# Designing a nanobody against a Lachnospiraceae core-binding domain

The target is a core-binding (CB) domain-containing protein from Lachnospiraceae.

Target sequence: MDDLLITDSSVKKLTVNTLFERYMATKNIKERTKKNYIRMWDYRIRNTLGNIRVVDFKTSHVRTFFSALSDEGLAHSTIKGLYGLLNPSFELAVEDGIIRKNPVTGTLGDYGAPAKEKEALILEQ

Starting nanobody, numbered sequentially along the chain: QVQLVESGGGLVQAGGSLRLSCAASGFTGPIKALYWYRQAPGKEREWVAAIYFGDPIIEYADSVKGRFTISRDNAKNTVYLQMNSLKPEDTAVYYCYVVSAGTYWGQGTQVTVSA

Modelled complex:
């Protein structure tokens, strides 16, 4: 009886993984490219950030994630690729009225800069 | 090497309290954050709370805000989750999850809240 009334509470249960799947469903790109994005997501995000509810997701989650990847030695370009999946996914959540503000926007700027300069500063220190 | 040991789970009646502990050892780099997750039977694991070790920030999922409190014992490298006003819906295996130069899961501790 109340499944239709619980539709609003199902929005509260939406995870970052499900948001990404919705975002991928909107993209008009080659299937090979879509599969590659899903592989990137599955490797780095699905079992880390992916299980957080969208409504609970904070900028702190992203900054901590990127910081850890940087300490593992991942190149800026790889982190930028992951940002390129996270940021538009959350922009979809804003457009759909699920959240008021995109918690991912600008987080690459906080950690990353043009890859050459930031990679060089890390190595020199 | 890296060890995460959760403790403090158990059976408690609704309205009661429990305090969970996560003792972290064996890390060679700085711990960036410790999160609590939980997984109820037949459900996906969900994030519950976080403590960040840099500028200390503590964050909670909406479902536990006001009832759960994270604290840290710096001397013991142990993080606690104080759970008050427990409800049957809080029944789950609770996991600590550490972010460092990699990510690490504990084995979990069972919390059961009876009506």

All structures and outcomes here are computed by a structural model, so they are plausible predictions that no measurement has verified.

## CDR3 and CDR2 along the target's helix

With the starting nanobody as the reference, the first candidate has isoleucine in place of Val99, a CDR3 residue that rests against the target's Thr64. The modelled interaction gets stronger, and this candidate becomes the reference. Ile99 still meets Thr64, and its extra carbon probably fills the space better. Elsewhere, the binder's Trp47 gains a backbone hydrogen bond with the target's Asn51, and its Tyr52 a hydrogen bond to the target's Ser60.

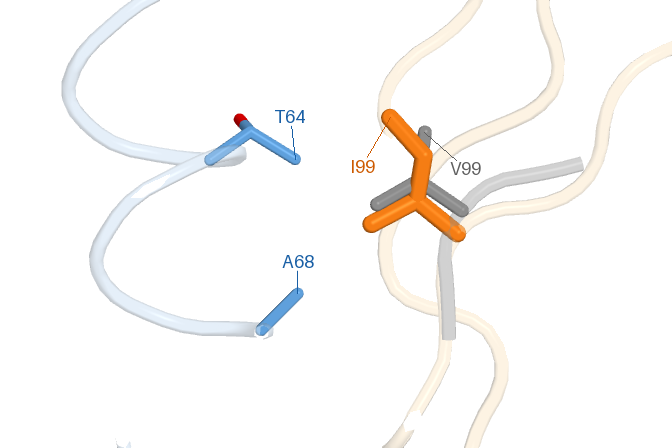
Isoleucine (new side chain, orange) in place of Val99 (old side chain, gray), with the target's Thr64 and Ala68 in blue. The close-ups each come from a single predicted structure, whose polar contacts are dashed; some don't hold up in repeat predictions, and the text doesn't count them.

Next comes arginine in place of Ile57, a CDR2 residue with no lasting contact with the target. The candidate ranks lower and is set aside. Arg57 only grazes the target's Ser60, so it may add a flexible, charged side chain without supplying a partner for it.

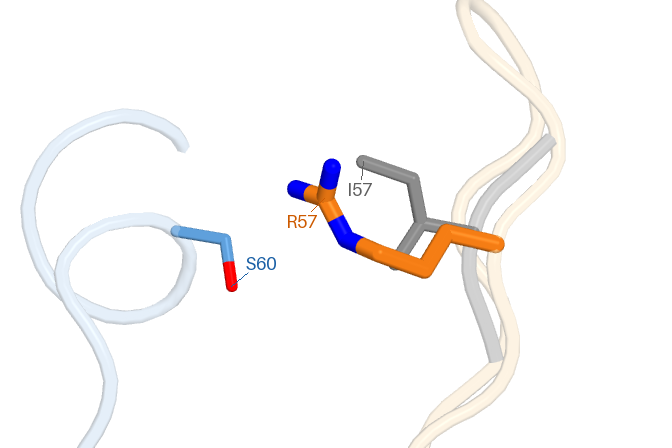
Arginine in place of Ile57, beside the target's Ser60.

One candidate combines methionine in place of Tyr52, isoleucine in place of Glu59 and tryptophan in place of Ile99. In the reference, Tyr52 and Glu59 of CDR2 both hydrogen-bond to the target's Ser60 and lie against its Thr64 and Lys58 respectively, while Ile99 also meets Thr64. The combination is predicted to be severely damaging, and no reliable pose emerges. Neither methionine nor isoleucine can replace those hydrogen bonds, but the blame cannot be assigned to one edit.

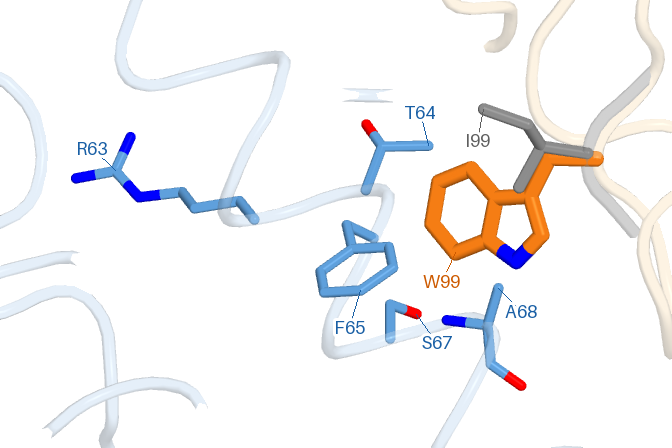
Tryptophan in place of Ile99, laid onto the reference pose near the target's Thr64, Phe65 and Ala68.

## The CDR3 tip and CDR1

Asparagine in place of Gly102 adds a side chain where CDR3 just brushes the target's Glu72. This candidate ranks far lower, and the model cannot place it with confidence. Glycine allows backbone angles that other residues find costly, and the loop may depend on that freedom.

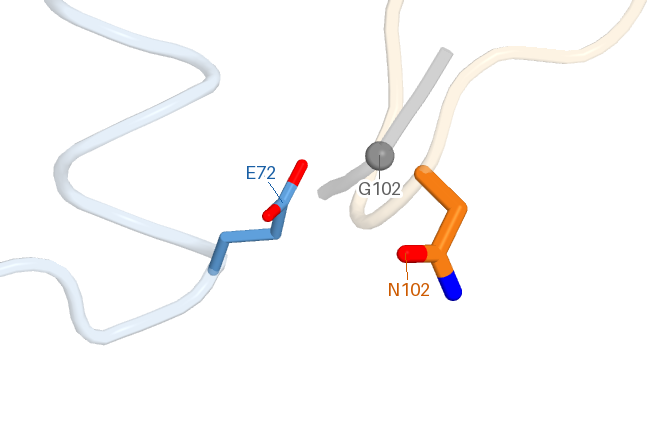
Asparagine in place of Gly102, laid onto the reference pose beside the target's Glu72.

The next candidate has histidine in place of Tyr35, tyrosine in place of Ala101 and lysine in place of Gly102. Tyr35, in CDR1, leans on the target's His61. Ala101 touches the target's Asp71 and shares a backbone hydrogen bond with Glu72, which Gly102 skims. The modelled interaction gets much weaker. His35 hardly reaches His61, Tyr101 keeps the Asp71 contact without the backbone bond, and Lys102 finds no steady partner. The hydrogen bonds to the target's Asn51 and Ser60 also vanish, suggesting that the edits together loosen the whole interface.

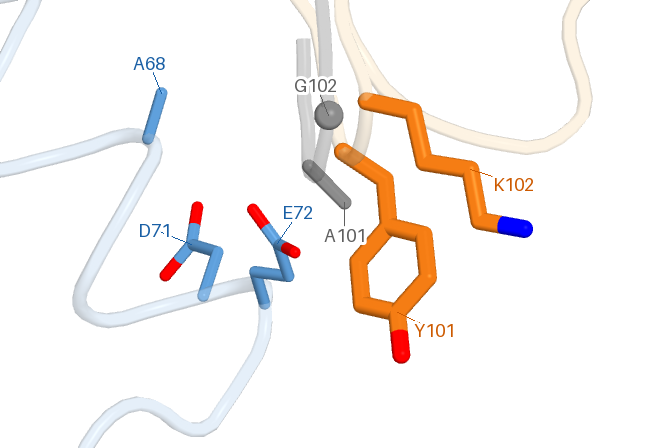
Tyrosine in place of Ala101 and lysine in place of Gly102, with the target's Ala68, Asp71 and Glu72.

Phenylalanine in place of Ala33 in CDR1 is tried with aspartate in place of Ser100 and leucine in place of Gly102. The old residues lightly touch the target's Thr64, Ala68 and Glu72, respectively. The candidate is expected to be a far weaker binder and has no dependable pose. All three edits add bulk, so crowding is plausible, though their effects cannot be separated.

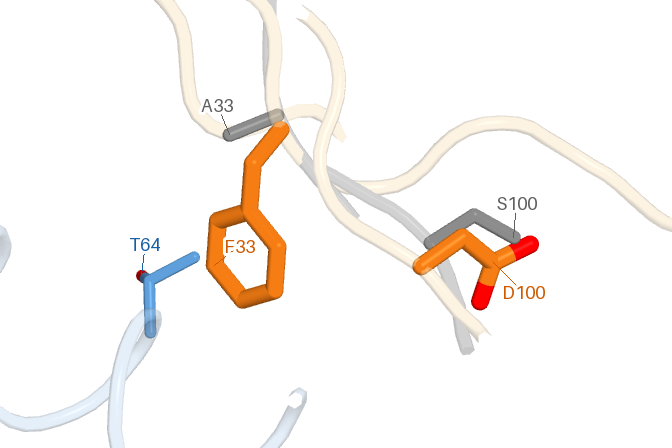
Phenylalanine in place of Ala33 and aspartate in place of Ser100, laid onto the reference pose near the target's Thr64.

Arginine in place of Lys32 keeps a positive charge in CDR1. The lysine lies along the target's Ser67, Ala68 and Asp71, with a hydrogen bond to Ser67 and a salt bridge to Asp71. The edit is predicted to be highly damaging, leaving the pose uncertain. Charge alone is evidently insufficient, perhaps because arginine's broad, flat end cannot sit where lysine's compact amino group does.

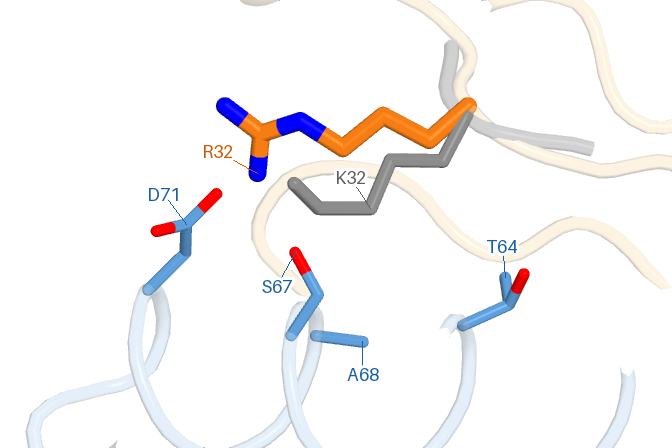
Arginine in place of Lys32, laid onto the reference pose by the target's Ser67, Ala68 and Asp71.

Phenylalanine in place of Ile99 brings an aromatic ring to the contact with the target's Thr64. The candidate ranks far below the reference, with no convincing placement. This particular ring may fit poorly in the loop as it stands, which need not rule out every large side chain.

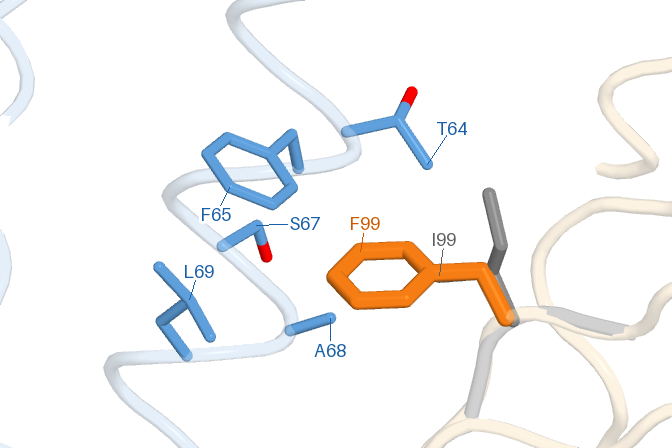
Phenylalanine in place of Ile99, laid onto the reference pose near the target's Thr64, Phe65 and Ala68.

## CDR2 beside the target's Lys58 and Ser60

Aspartate in place of Glu59 shortens the acid that lies against the target's Lys58 and hydrogen-bonds to Ser60. The edit is predicted to be tolerated, ranking about level, and the reference stays. Asp59 forms a salt bridge with Lys58, but neither it nor the binder's Tyr52 now bonds to Ser60. The gain and the losses seem to cancel.

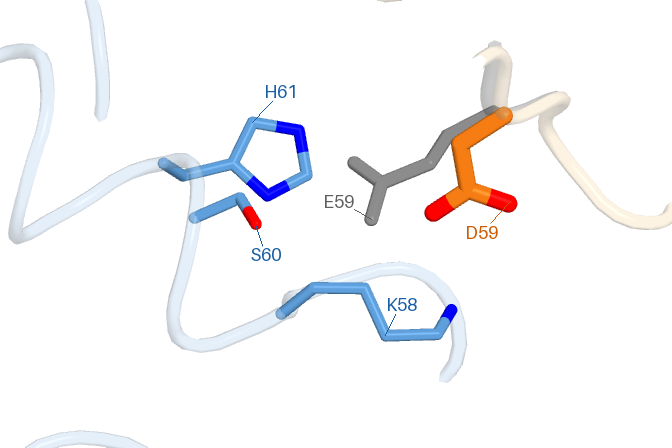
Aspartate in place of Glu59, with the target's Lys58, Ser60 and His61.

Lysine in place of Tyr52 removes a ring that covers the target's Ser60 and Thr64 and hydrogen-bonds to Ser60. The modelled interaction gets far weaker, and no clear pose remains. Lysine lacks the flat packing surface, and its charge may be unwelcome near the target's Lys58 and Arg63.

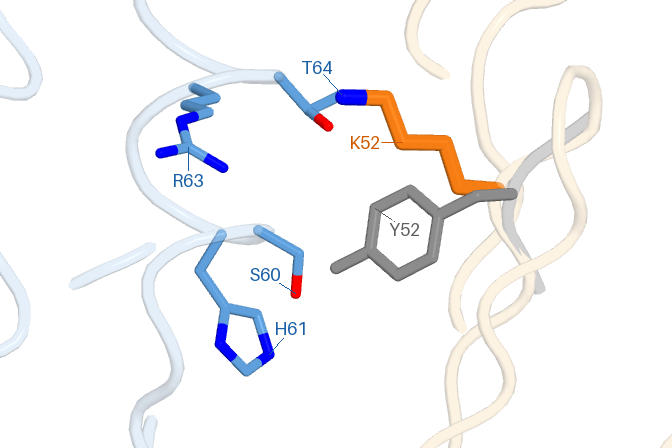
Lysine in place of Tyr52, laid onto the reference pose by the target's Ser60, His61, Arg63 and Thr64.

## CDR3 near the target's Ala68 and Asp71

Glutamate in place of Ala101 alters the residue that touches the target's Asp71 and bonds through its backbone to Glu72. This candidate is expected to be a much weaker binder. Glu101 loses both interactions and merely brushes Glu72. Repulsion from the two target acids is a likely cause.

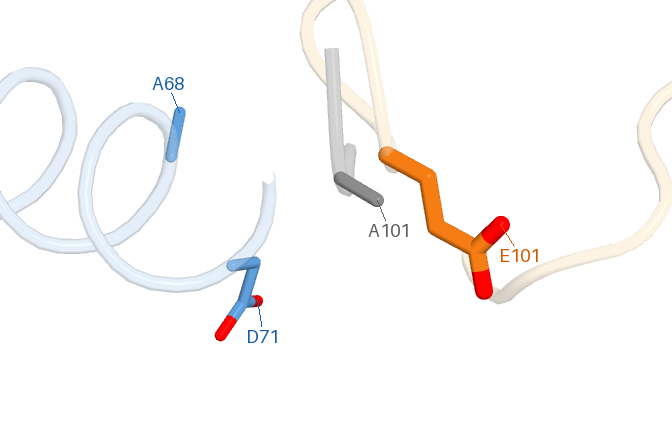
Glutamate in place of Ala101, with the target's Ala68 and Asp71.

Glycine in place of Ser100 removes a side chain that only skims the target's Ala68. The edit is predicted to be advantageous and is carried into the new reference. Gly100 has no steady target contact, and the binder's Lys32 packs less against the target's Asp71, so the contacts do not explain the gain. A more easily formed CDR3 turn is one possibility.

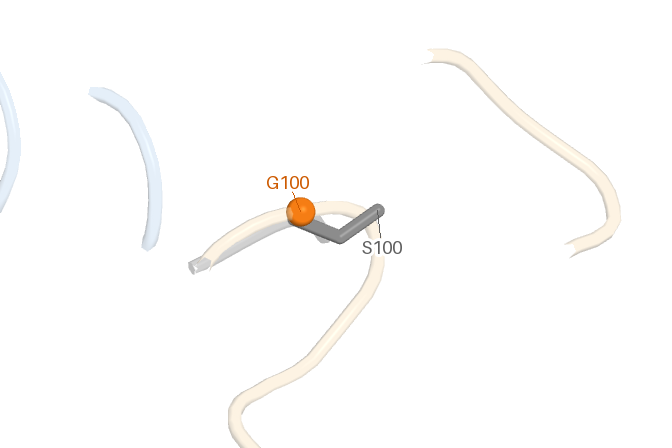
Glycine in place of Ser100, with no target residue close enough to be drawn.

## The loops facing the target's His61, Thr64 and Thr48

Histidine in place of Tyr35 is now tried alone, at the contact with the target's His61. The candidate ranks far lower. His35 scarcely touches His61, and the binder's Glu59 loses its hydrogen bond to the target's Ser60. The smaller ring probably fails to span the gap.

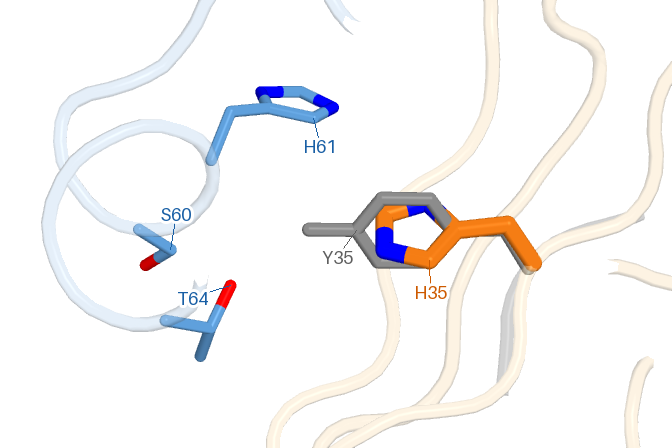
Histidine in place of Tyr35, with the target's Ser60, His61 and Thr64.

Another candidate carries tyrosine in place of Phe53, arginine in place of Ile57 and tryptophan in place of Ile99. The two CDR2 residues make no regular target contact, while Ile99 rests on the target's Thr64. The modelled interaction gets much weaker, without a trustworthy pose. Arg57 was already unfavorable alone, but the other edits' shares are unknown.

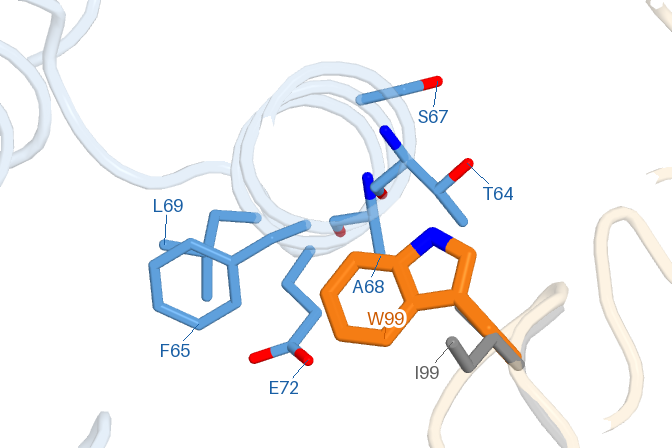
Tryptophan in place of Ile99, laid onto the reference pose near the target's Thr64, Phe65, Ala68 and Glu72.

Asparagine in place of Ala33 enlarges a CDR1 residue that just reaches the target's Thr64. The edit is predicted to be very damaging. The nanobody adopts a different pose, with Asn33 only grazing the target's Thr64, Phe65 and Ala68. The original arrangement may have room for only a small side chain here.

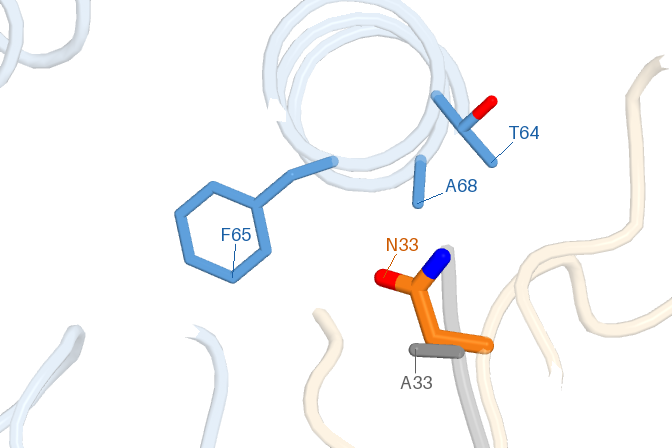
Asparagine in place of Ala33, with the old binder laid onto the new pose by the target's Thr64, Phe65 and Ala68.

Within CDR3, leucine in place of Tyr97 accompanies tryptophan in place of Ile99 and glutamine in place of Thr103. Tyr97 lies against the target's Thr48, Ile99 meets Thr64, and Thr103 has no stable contact. This candidate ranks higher and becomes the reference, with all three edits.

Trp99 spreads across the target's Thr48, Thr64, Phe65 and Ala68, while Leu97 and Gln103 touch Thr48 lightly. The binder's Lys32 and Ala101 pack against the target's Asp71 again, and Gly102 gains a backbone hydrogen bond with Ala68. Since the earlier candidates with a ring at position 99 all kept Tyr97, the smaller leucine may make room for tryptophan, but no variant isolates this effect.

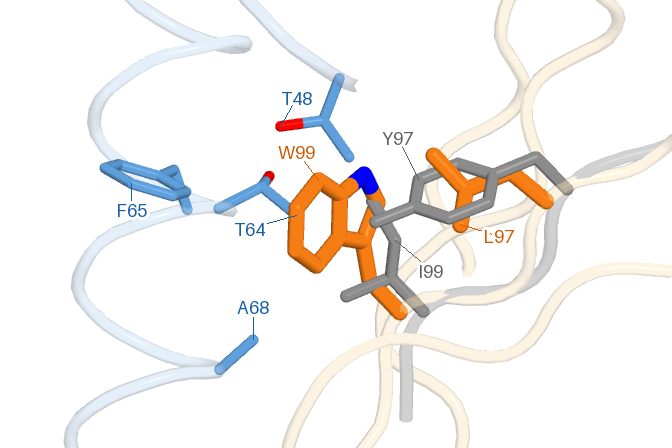
Tryptophan in place of Ile99 and leucine in place of Tyr97, with the target's Thr48, Thr64, Phe65 and Ala68.

Tyrosine in place of Gln103 changes a residue in light contact with the target's Thr48. The candidate is expected to be a far weaker binder, and its placement is unresolved. A rigid ring might crowd the area that the binder's Trp99 now occupies.

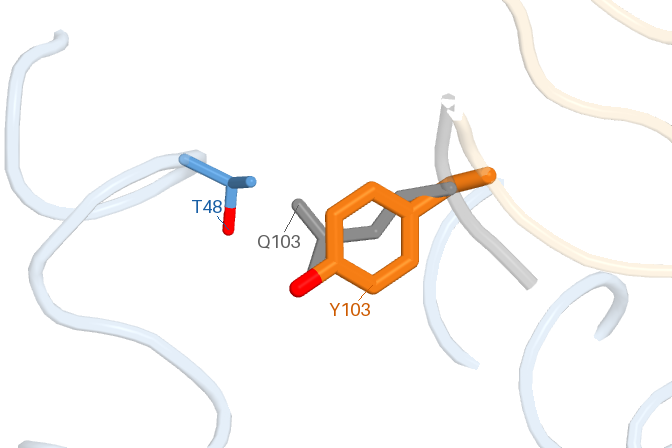
Tyrosine in place of Gln103, laid onto the reference pose beside the target's Thr48.

Glutamine in place of Tyr35 puts a flexible polar chain where the ring meets the target's His61. The ranking falls steeply. Gln35 makes only faint contact with His61, and new packing of the binder's Trp105 on the target's Thr48 does not compensate. As with histidine, tyrosine's reach and broad face seem to be missed.

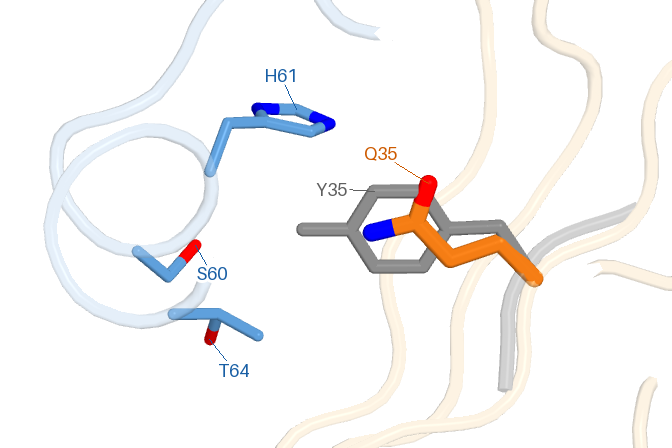
Glutamine in place of Tyr35, with the target's Ser60, His61 and Thr64.

Tyrosine in place of Glu59 is combined with asparagine in place of Ala101 and asparagine in place of Gly102. Glu59 contacts the target's Lys58 and Ser60, Ala101 touches its Asp71, and Gly102 bonds through the backbone to its Ala68. The modelled interaction gets far weaker, and no credible pose is found. Asn102 was severely damaging alone in an earlier reference and may suffice here, though losing the acid beside Lys58 could contribute.

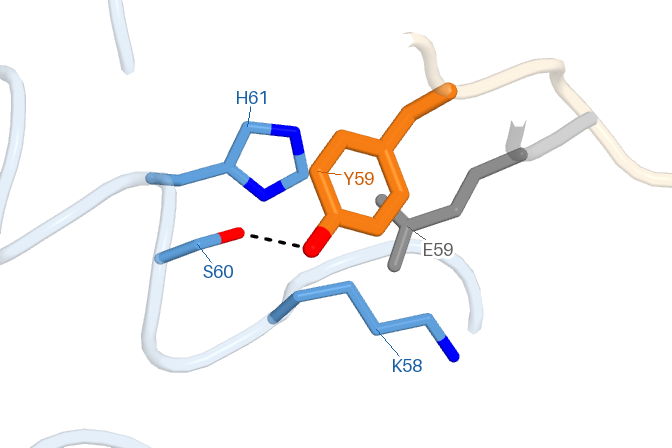
Tyrosine in place of Glu59, with the target's Lys58, Ser60 and His61.

## What this target wants from a binder

The best design carries Leu97, Trp99, Gly100 and Gln103, all in CDR3. It ranks far above the start, and its interface is predicted with confidence.

Final sequence: QVQLVESGGGLVQAGGSLRLSCAASGFTGPIKALYWYRQAPGKEREWVAAIYFGDPIIEYADSVKGRFTISRDNAKNTVYLQMNSLKPEDTAVYYCLVWGAGQYWGQGTQVTVSA

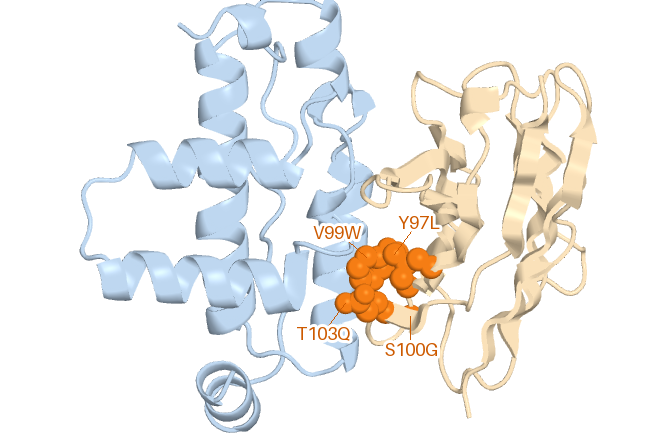
The final complex, with the target in pale blue, the binder in pale orange and the side chains that differ from the start as orange spheres.

The predictions favor a binder that covers the target's helical face from Ser60 to Asp71. On the binder, that means lysine at position 32 for the target's Ser67 and Asp71, tyrosine at 35 for His61, tyrosine at 52 for Ser60 and Thr64, and either acid at 59 beside Lys58. Position 99 favors a hydrophobic side chain against the target's Thr64: isoleucine over valine, or tryptophan when accompanied by Leu97 and Gln103. Small residues are preferred around it, with alanine at 33 and 101 and glycine at 100 and 102.

The framework also contributes, although no edit tests it. The binder's Tyr37 hydrogen-bonds to the backbone of the target's Thr48, its Glu46 pairs with Arg53, and its Trp47 lies against Ile52, Asp56 and His61.

The predictions disfavor an acid at binder position 101, smaller polar replacements for Tyr35, added bulk at 33 or 102, tyrosine at 103, and a ring at 99 while Tyr97 remains. Lysine at 52 and arginine at 57 also fare poorly, as does arginine at 32 despite its conserved charge.